# Reading an antibody's interface with a YabP/YqfC sporulation protein

The target is a YabP/YqfC family sporulation protein from Bacillota: MQNEIRQSILTLENQSRLALTGVERVDSFSDREIRLTVGGKKARIEGSKLKVLSFSEGSGNFTASGNVDSIRFSQTVKGASHLFK

The starting binder is an antibody Fv, with heavy and light variable domains: VH: EVQLQESGPSLVKPSQTLSLTCSVTGDSVDDNNYSWIRKFPGNKLEYMGYIGLFDRARYHPSLKSRISITRDTSKNQHYLQLSSVTTEDTATYYCANNLLAYWGEGTLVTVSA VL: DIVLTQSPATLSVTPGDSVSLSCRASQSIDDDLHWYQQKSHESPRLLIKYADTRESGIPSRFSGSGSGTDFTLSINSVETEDFGMYFCQQSFEVISTFGGGTKLEIK

Folding the sequences together gives this model.
């Protein structure tokens, strides 16, 4: 019922295996870029040979492999209208 | 190198369903998001929607009631269906990959009685 | 929908001129703004991704700037092959939108 801001944990092993918790949605993916919604923010993973290994919408657990060059989070949260009415 | 090619009818009658195929080479259709975009007469572009991870599709709200985007990995293809077309659906239809870096050549579809 | 407003609608120039094309978003979209060129009878071509990052193979005379709501595509010393349509596109939302385009034409 009451939704709290999810905690998210990012684990990057050898810059080649990524795990991220609290992922709400996989917005796009390719071998060079993955975009996610996590904690109401956008995350952008850039690299090469990227592959989504698993994602569970129920748990929010996301894993991917590949050469990770950068991981960026947006400063902008969804607009006020996503706060329910 | 990734290449995309649209195919389907060039003429569709009003009220029918427009069905287009995007054939992909140089990439697997399940390794990327694939999008459909159309360009109206007058150079207006509309992003119609995409199919992504786990065959999840997202659609432009104005099209949601009549659009379907699907994928067949065994043929390395993805598809657009747009039902109940009118002359206002006359456009050049493109498929494209993630970030819209690679586009097909486009196919003109005319909706005419 | 996020509305992208491009200006001017038409820009008439002589080869060698330098120009700037504007794209304004109806809300902040951070750097999730991309620029495309479309010449007659061709598919759109990605020029600039994420406001300021030139796509591989794009000549250095193309550059992008901006963030939030105001974005600019600059072409330094326009060449004859640069004439055509230019579109901006936002990917801030999963369902993208495009601007109305700027036609770059020879004077």
């Amino acid at each position: 019922m009451q939704n709290e801001i999810r905690q998210s944990i990012l684990t990057l092993e050898n810059q080649s295996r990524l795990a991220l918790t609290g992922v709400e949605r996989v917005d796009s993916f390719s071998d060079r870029e993955i975009r996610l919604t996590v904690g109401g923010k956008k995350a952008r993973i850039e690299g090469s040979k990227l592959k989504v290994l698993s994602f569970s919408e129920g748990s929010g657990n996301f894993t991917a492999s590949g050469n990770v060059d950068s991981i960026r989070f947006s400063q902008t949260v969804k607009g006020a209208s996503h706060l329910f009415k | 190198e990734v290449q995309l090619q649209e195919s389907g009818p060039s003429l569709v009658k009003p009220s029918q369903t427009l069905s287009l195929t995007c054939s992909v080479t140089g990439d697997s259709v399940d390794d990327n998001n694939y999008s459909w975009i159309r360009k109206f007469p007058g150079n207006k572009l509309e992003y119609m929607g995409y199919i992504g991870l786990f065959d999840r599709a997202r659609y432009h709200p104005s099209l949601k009631s009549r659009i379907s985007i699907t994928r067949d990995t065994s043929k390395n293809q993805h598809y657009l269906q747009l039902s109940s077309v009118t002359t206002e659906d006359t456009a050049t239809y493109y498929c494209a990959n993630n970030l819209l870096a690679y586009w097909g050549e486009g196919t003109l579809v005319t909706v005419s009685a | 929908d996020i509305v992208l407003t491009q200006s001017p609608a038409t820009l008439s120039v002589t080869p060698g001129d330098s120009v700037s094309l504007s794209c304004r978003a109806s809300q902040s979209i951070d750097d999730d703004l991309h620029w495309y060129q479309q010449k007659s009878h061709e598919s759109p071509r990605l020029l600039i991704k994420y406001a300021d990052t030139r796509e591989s193979g794009i000549p250095s005379r193309f550059s992008g700037s901006g963030s939030g709501t105001d974005f600019t595509l600059s072409i330094n010393s326009v060449e004859t092959e640069d004439f055509g349509m230019y579109f901006c596109q936002q990917s801030f939302e999963v369902i993208s939108t495009f601007g109305g385009g700027t036609k770059l034409e020879i004077k």

Numbering runs sequentially along each chain. All structures and binding effects here are computed, and none has been measured at the bench.

The site centers on the target's strand from R25 to S30 and the turn after it. The heavy chain lies along this strand and reaches a hydrophobic patch of V26, F29 and F55. The light chain faces a charged surface made of the target's E33, R35, K42 and R44. Each mutant is compared with the template, the best design so far.

## The light chain and the charged surface

The first mutant combines light D30E and light Y50L. D30 hydrogen-bonds to the target's T76, while Y50 hydrogen-bonds to its E33 and packs against E33 and R44. The substitutions are predicted to be neutral for affinity. E30 now bonds to target S74, L50 keeps only the R44 contact, and light D32 gains a salt bridge to target R35. The gains may offset the losses, and the template stays.

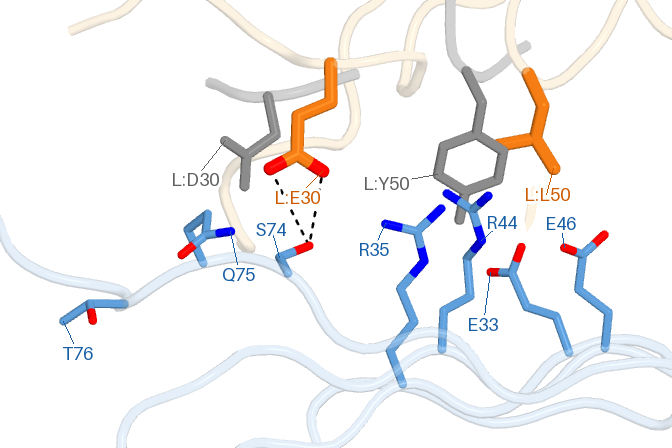
Light Y50L and D30E near target E33, R44, S74 and T76, with old side chains in gray, new ones in orange and target residues in blue. Only one of the repeated predictions is pictured each time, with dashes for its possible hydrogen bonds; the text follows the consensus of the predictions, so the two can differ.

Light S91D replaces a serine that hydrogen-bonds to target R35. It is expected to leave the complex about as stable as before. The aspartate makes a salt bridge with the same arginine, but the cost of stripping water from a charge may cancel the benefit.

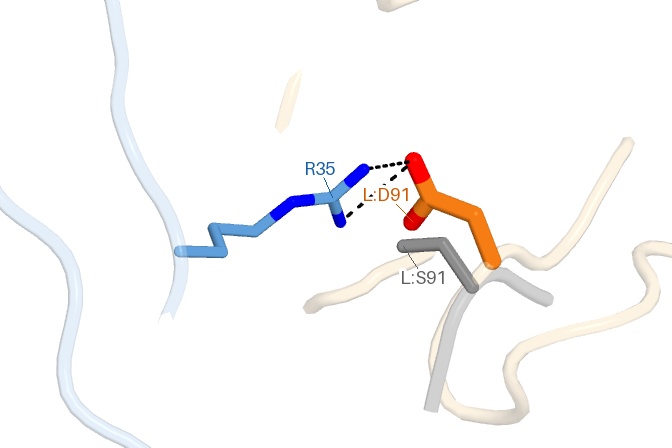
Light S91D beside target R35.

Heavy G52K and light Y50R change a glycine that grazes target F29 and the tyrosine against target E33 and R44. Carrying both, the binder is predicted to bind far worse than the template. No reliable pose emerges. Lysine may not fit where glycine sits, and arginine may be repelled by R44, but the pair cannot separate these explanations.

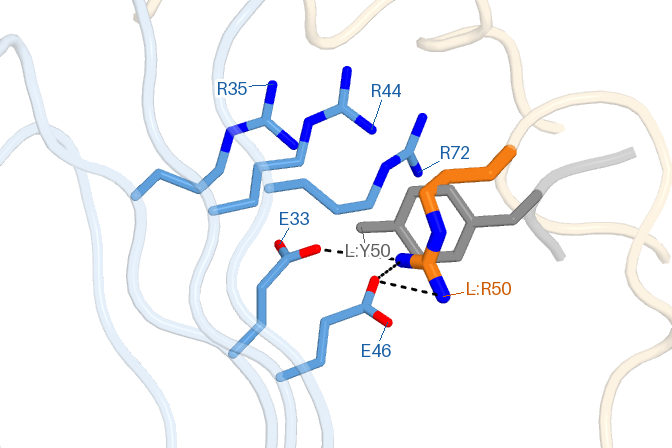
Light Y50R among target E33, R35 and R44.

Next come light S28G and light D32E. The serine only brushes target T76, and the aspartate forms a salt bridge with target R44. Modelled in complex, this mutant seems no different as a binder. G28 skims target V77, while E32 pairs with target R35 and packs against K42. With several basic partners nearby, either acid can apparently find one.

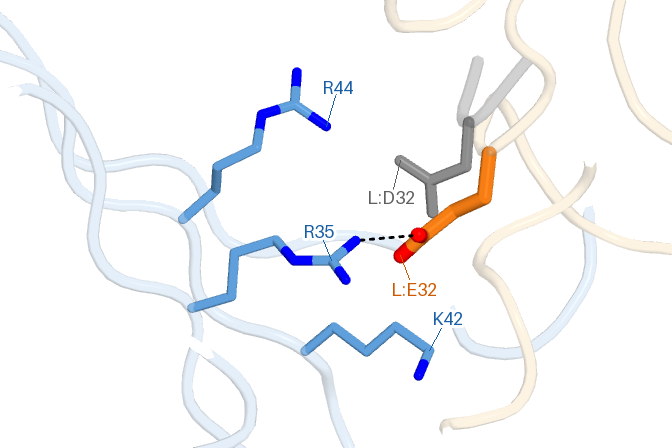
Light D32E with target R35, K42 and R44.

Light D32N and light Y50F remove the charge that pairs with target R44 and the hydroxyl available to target E33. Together they greatly impair predicted binding, and the model cannot place the binder with confidence. Since leucine at light 50 is tolerated without that hydroxyl, the lost charge is the likelier cause, though neither change is tested alone.

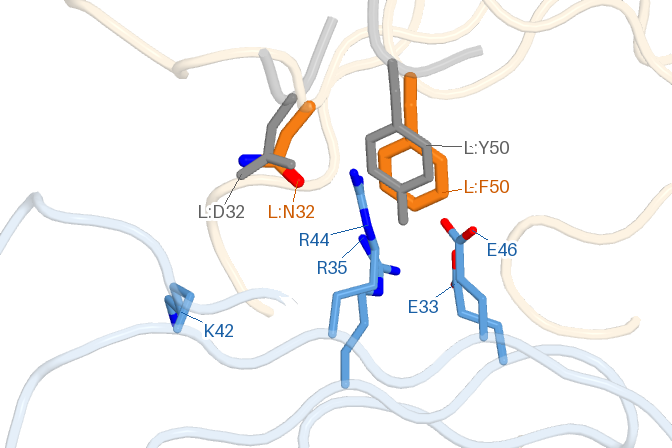
Light Y50F and D32N facing target E33, R35, K42 and R44.

## Along the target's central strand

Heavy N98S and light V94L act at opposite ends of the strand. N98 hydrogen-bonds to target S28 and packs on S30, while V94 hardly reaches target R25 and D27. This mutant gains predicted affinity and becomes the template. S98 touches the strand only lightly, and L94 now packs against R25 and D27. The longer leucine may fill a gap, or the smaller serine may relieve crowding.

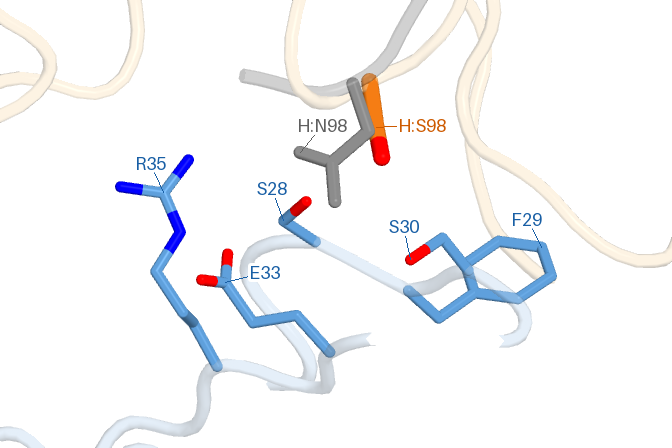
Heavy N98S beside target S28, F29 and S30.

Heavy N33R comes with heavy R56G. N33 hydrogen-bonds to the backbone of target D27 and F29 and packs on S28 and F29, while R56 forms a salt bridge with target E57. The substitutions sharply reduce predicted affinity, leaving no dependable pose. Arginine may be too large so near the target's backbone, and glycine cannot keep the salt bridge. Either could be responsible.

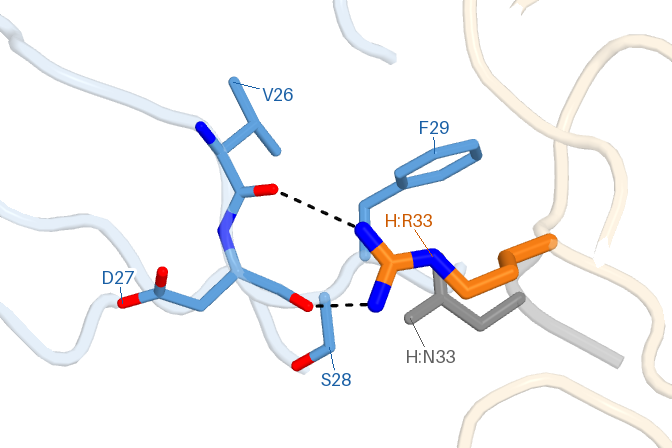
Heavy N33R along target V26 to F29.

Heavy G52K returns, now with light D32S. The glycine lies close to target F29, and in this template the aspartate pairs with target K42. The combination is expected to weaken the complex severely, and its pose is again uncertain. Both changes echo earlier losses: a bulky residue at heavy 52 and an uncharged one at light 32. The blame cannot be divided between them.

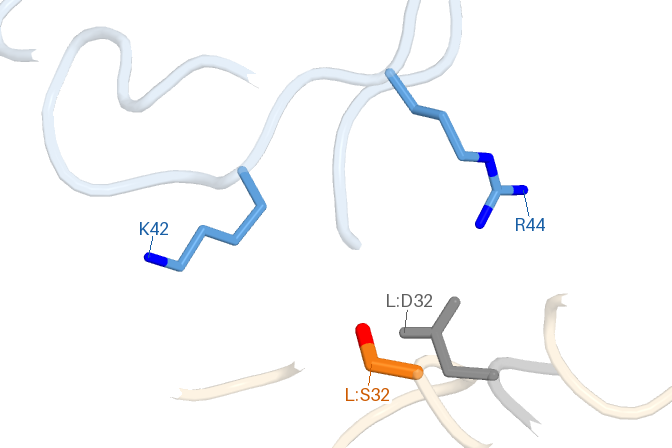
Light D32S near target K42 and R44.

Heavy N33S shortens the asparagine on the target's strand, and light K49Q removes a positive charge near target R32. With these, the binder is predicted to bind like the template, so neither is kept. S33 holds on to the backbone of target F29 but loses the bond to D27. Q49 just brushes target E33, and heavy Y102 gains a hydrogen bond to target D31. Serine seems sufficient to maintain the backbone pairing.

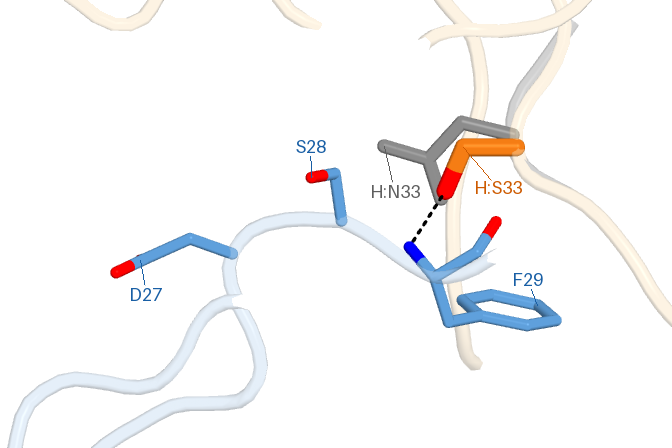
Heavy N33S with target D27, S28 and F29.

The next mutant pairs heavy N33S, on the same strand, with light F92W. F92 packs against target K42 and hydrogen-bonds to it through its own backbone. In the model this is a far stronger binder, and it becomes the template.

W92 keeps both interactions with K42, and S33 stays bonded to target F29. Heavy S28, D31 and N32 all gain contacts with target D31, while light S91 loses its bonds to target R35. Tryptophan's broader ring may cover the lysine better. The earlier neutral result with N33S points toward F92W, but the two substitutions may also work together.

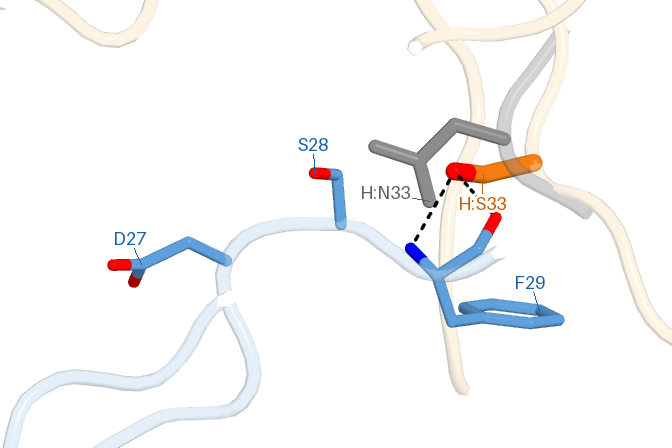
Heavy N33S, from the mutant with light F92W, against target D27, S28 and F29.

## The heavy chain around the target's turn

Heavy S28A and heavy S33L replace serines that touch target D31 and F29, respectively. Introduced together, they badly impair predicted binding. A28 makes no lasting contact, although L33 packs on target S28 and F29 and keeps the backbone pairing. Heavy D31 and N32 lose their hydrogen bonds to target D31, and heavy Y50 loses its bond to target D27. Leucine's bulk may shift the loop, though the alanine could contribute too.

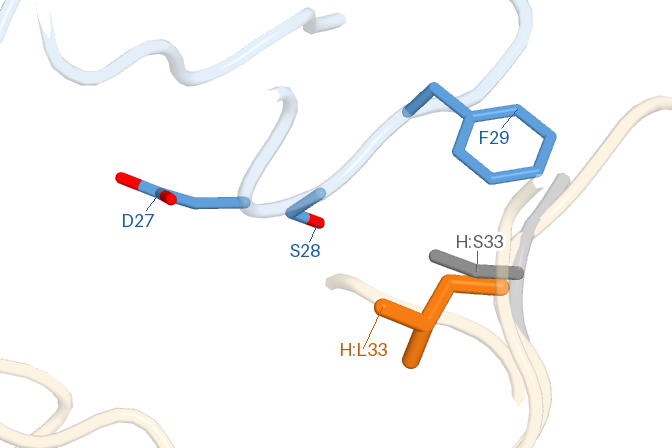
Heavy S33L next to target D27, S28 and F29.

Heavy Y102E replaces a tyrosine that hydrogen-bonds to target D31 and packs against R32. This variant loses predicted affinity. The glutamate finds no stable partner, and heavy S28 and D31 also lose their hold on target D31. An acid is probably a poor replacement for a ring that can both donate a hydrogen bond to aspartate and lie against arginine.

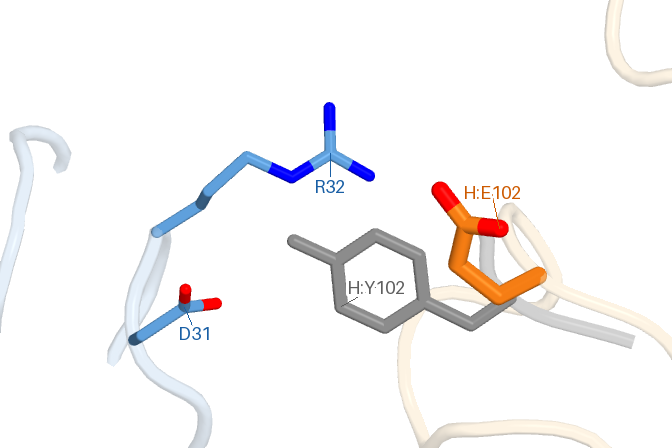
Heavy Y102E at target D31 and R32.

One position earlier, heavy A101E changes an alanine that scarcely touches target R32. The substitution enhances predicted affinity and joins the template. E101 hydrogen-bonds to target S30 and packs against R32. Heavy L99 gains packing on target S28 and F29, and heavy E1 bonds to target D31, while light D32 loses a salt bridge to target R44. These gains apparently outweigh that loss and the like charges of target D31 and E33 nearby.

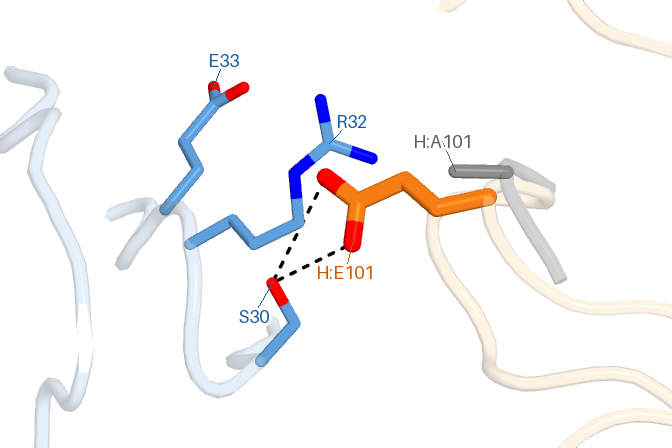
Heavy A101E among target S30, R32 and E33.

## The flanking basic residues

Heavy D31L is paired with light S91Y. The aspartate forms a salt bridge with target K51 and a backbone hydrogen bond with target D31, while the serine now only grazes target R35 and K42. The pair is expected to weaken the complex greatly. L31 still packs on K51 but loses both polar interactions, and heavy E1 and S28 let go of target D31. Y91 packs on R35 and bonds to it through the backbone. The disrupted contacts at the turn are a plausible cause, though the tyrosine's bulk may also matter.

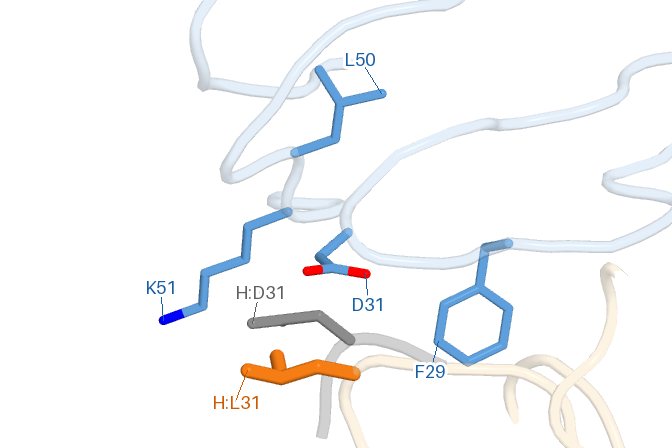
Heavy D31L near target D31 and K51.

Heavy R58K changes an arginine that sits close to the like charge of target R25. Carrying it, the binder is predicted to bind about as well as the template, which stays. The lysine makes no persistent contact, so any repulsion it relieves is probably minor.

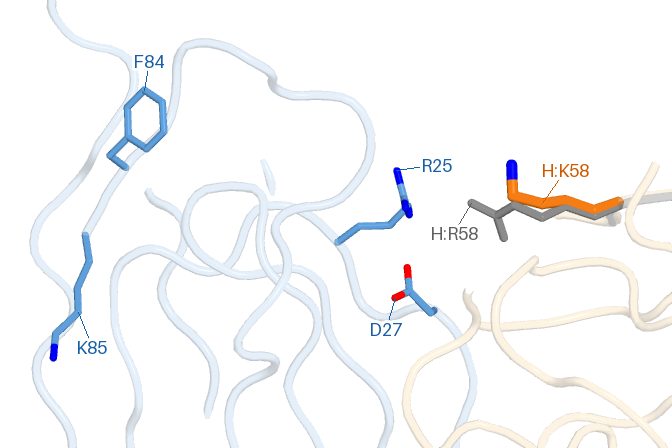
Heavy R58K near target R25 and D27.

## What the target wants

The best design carries heavy N33S, N98S and A101E with light F92W and V94L. It is predicted to bind far better than the starting antibody, in a confidently modelled pose.

Its sequence is: VH: EVQLQESGPSLVKPSQTLSLTCSVTGDSVDDNSYSWIRKFPGNKLEYMGYIGLFDRARYHPSLKSRISITRDTSKNQHYLQLSSVTTEDTATYYCANSLLEYWGEGTLVTVSA VL: DIVLTQSPATLSVTPGDSVSLSCRASQSIDDDLHWYQQKSHESPRLLIKYADTRESGIPSRFSGSGSGTDFTLSINSVETEDFGMYFCQQSWELISTFGGGTKLEIK

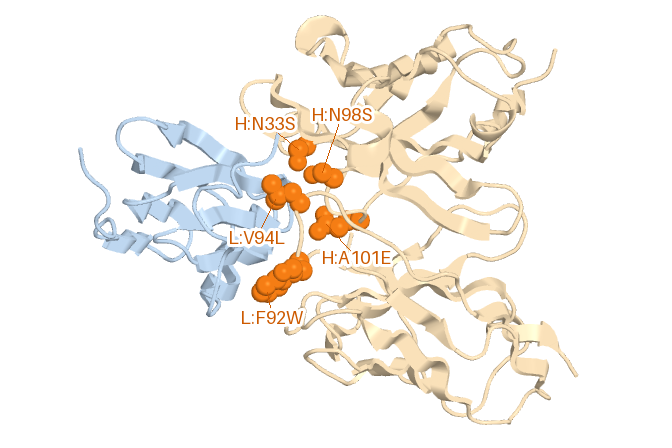
The final complex, with the target in pale blue, the binder in pale orange and side chains that differ from the start as orange spheres.

Along the central strand, the predictions favor a small polar residue at heavy 33, paired with the backbone of target F29. At the turn, they favor glutamate at heavy 101 for target S30 and R32, and tyrosine at heavy 102 for target D31. Aspartate at heavy 31 appears to suit target K51. Heavy L53 and F54 cover the hydrophobic patch, although no mutant tests them.

On the light chain, the favored pattern is an acid at 32 facing target R35, K42 and R44, tryptophan at 92 against K42, and leucine at 94 against D27. The last two are supported only as parts of double substitutions.

The predictions argue against glutamate at heavy 102. With less certainty, because these changes come in pairs, they also disfavor bulk at heavy 33 or 52 and the loss of charge at heavy 31 or light 32.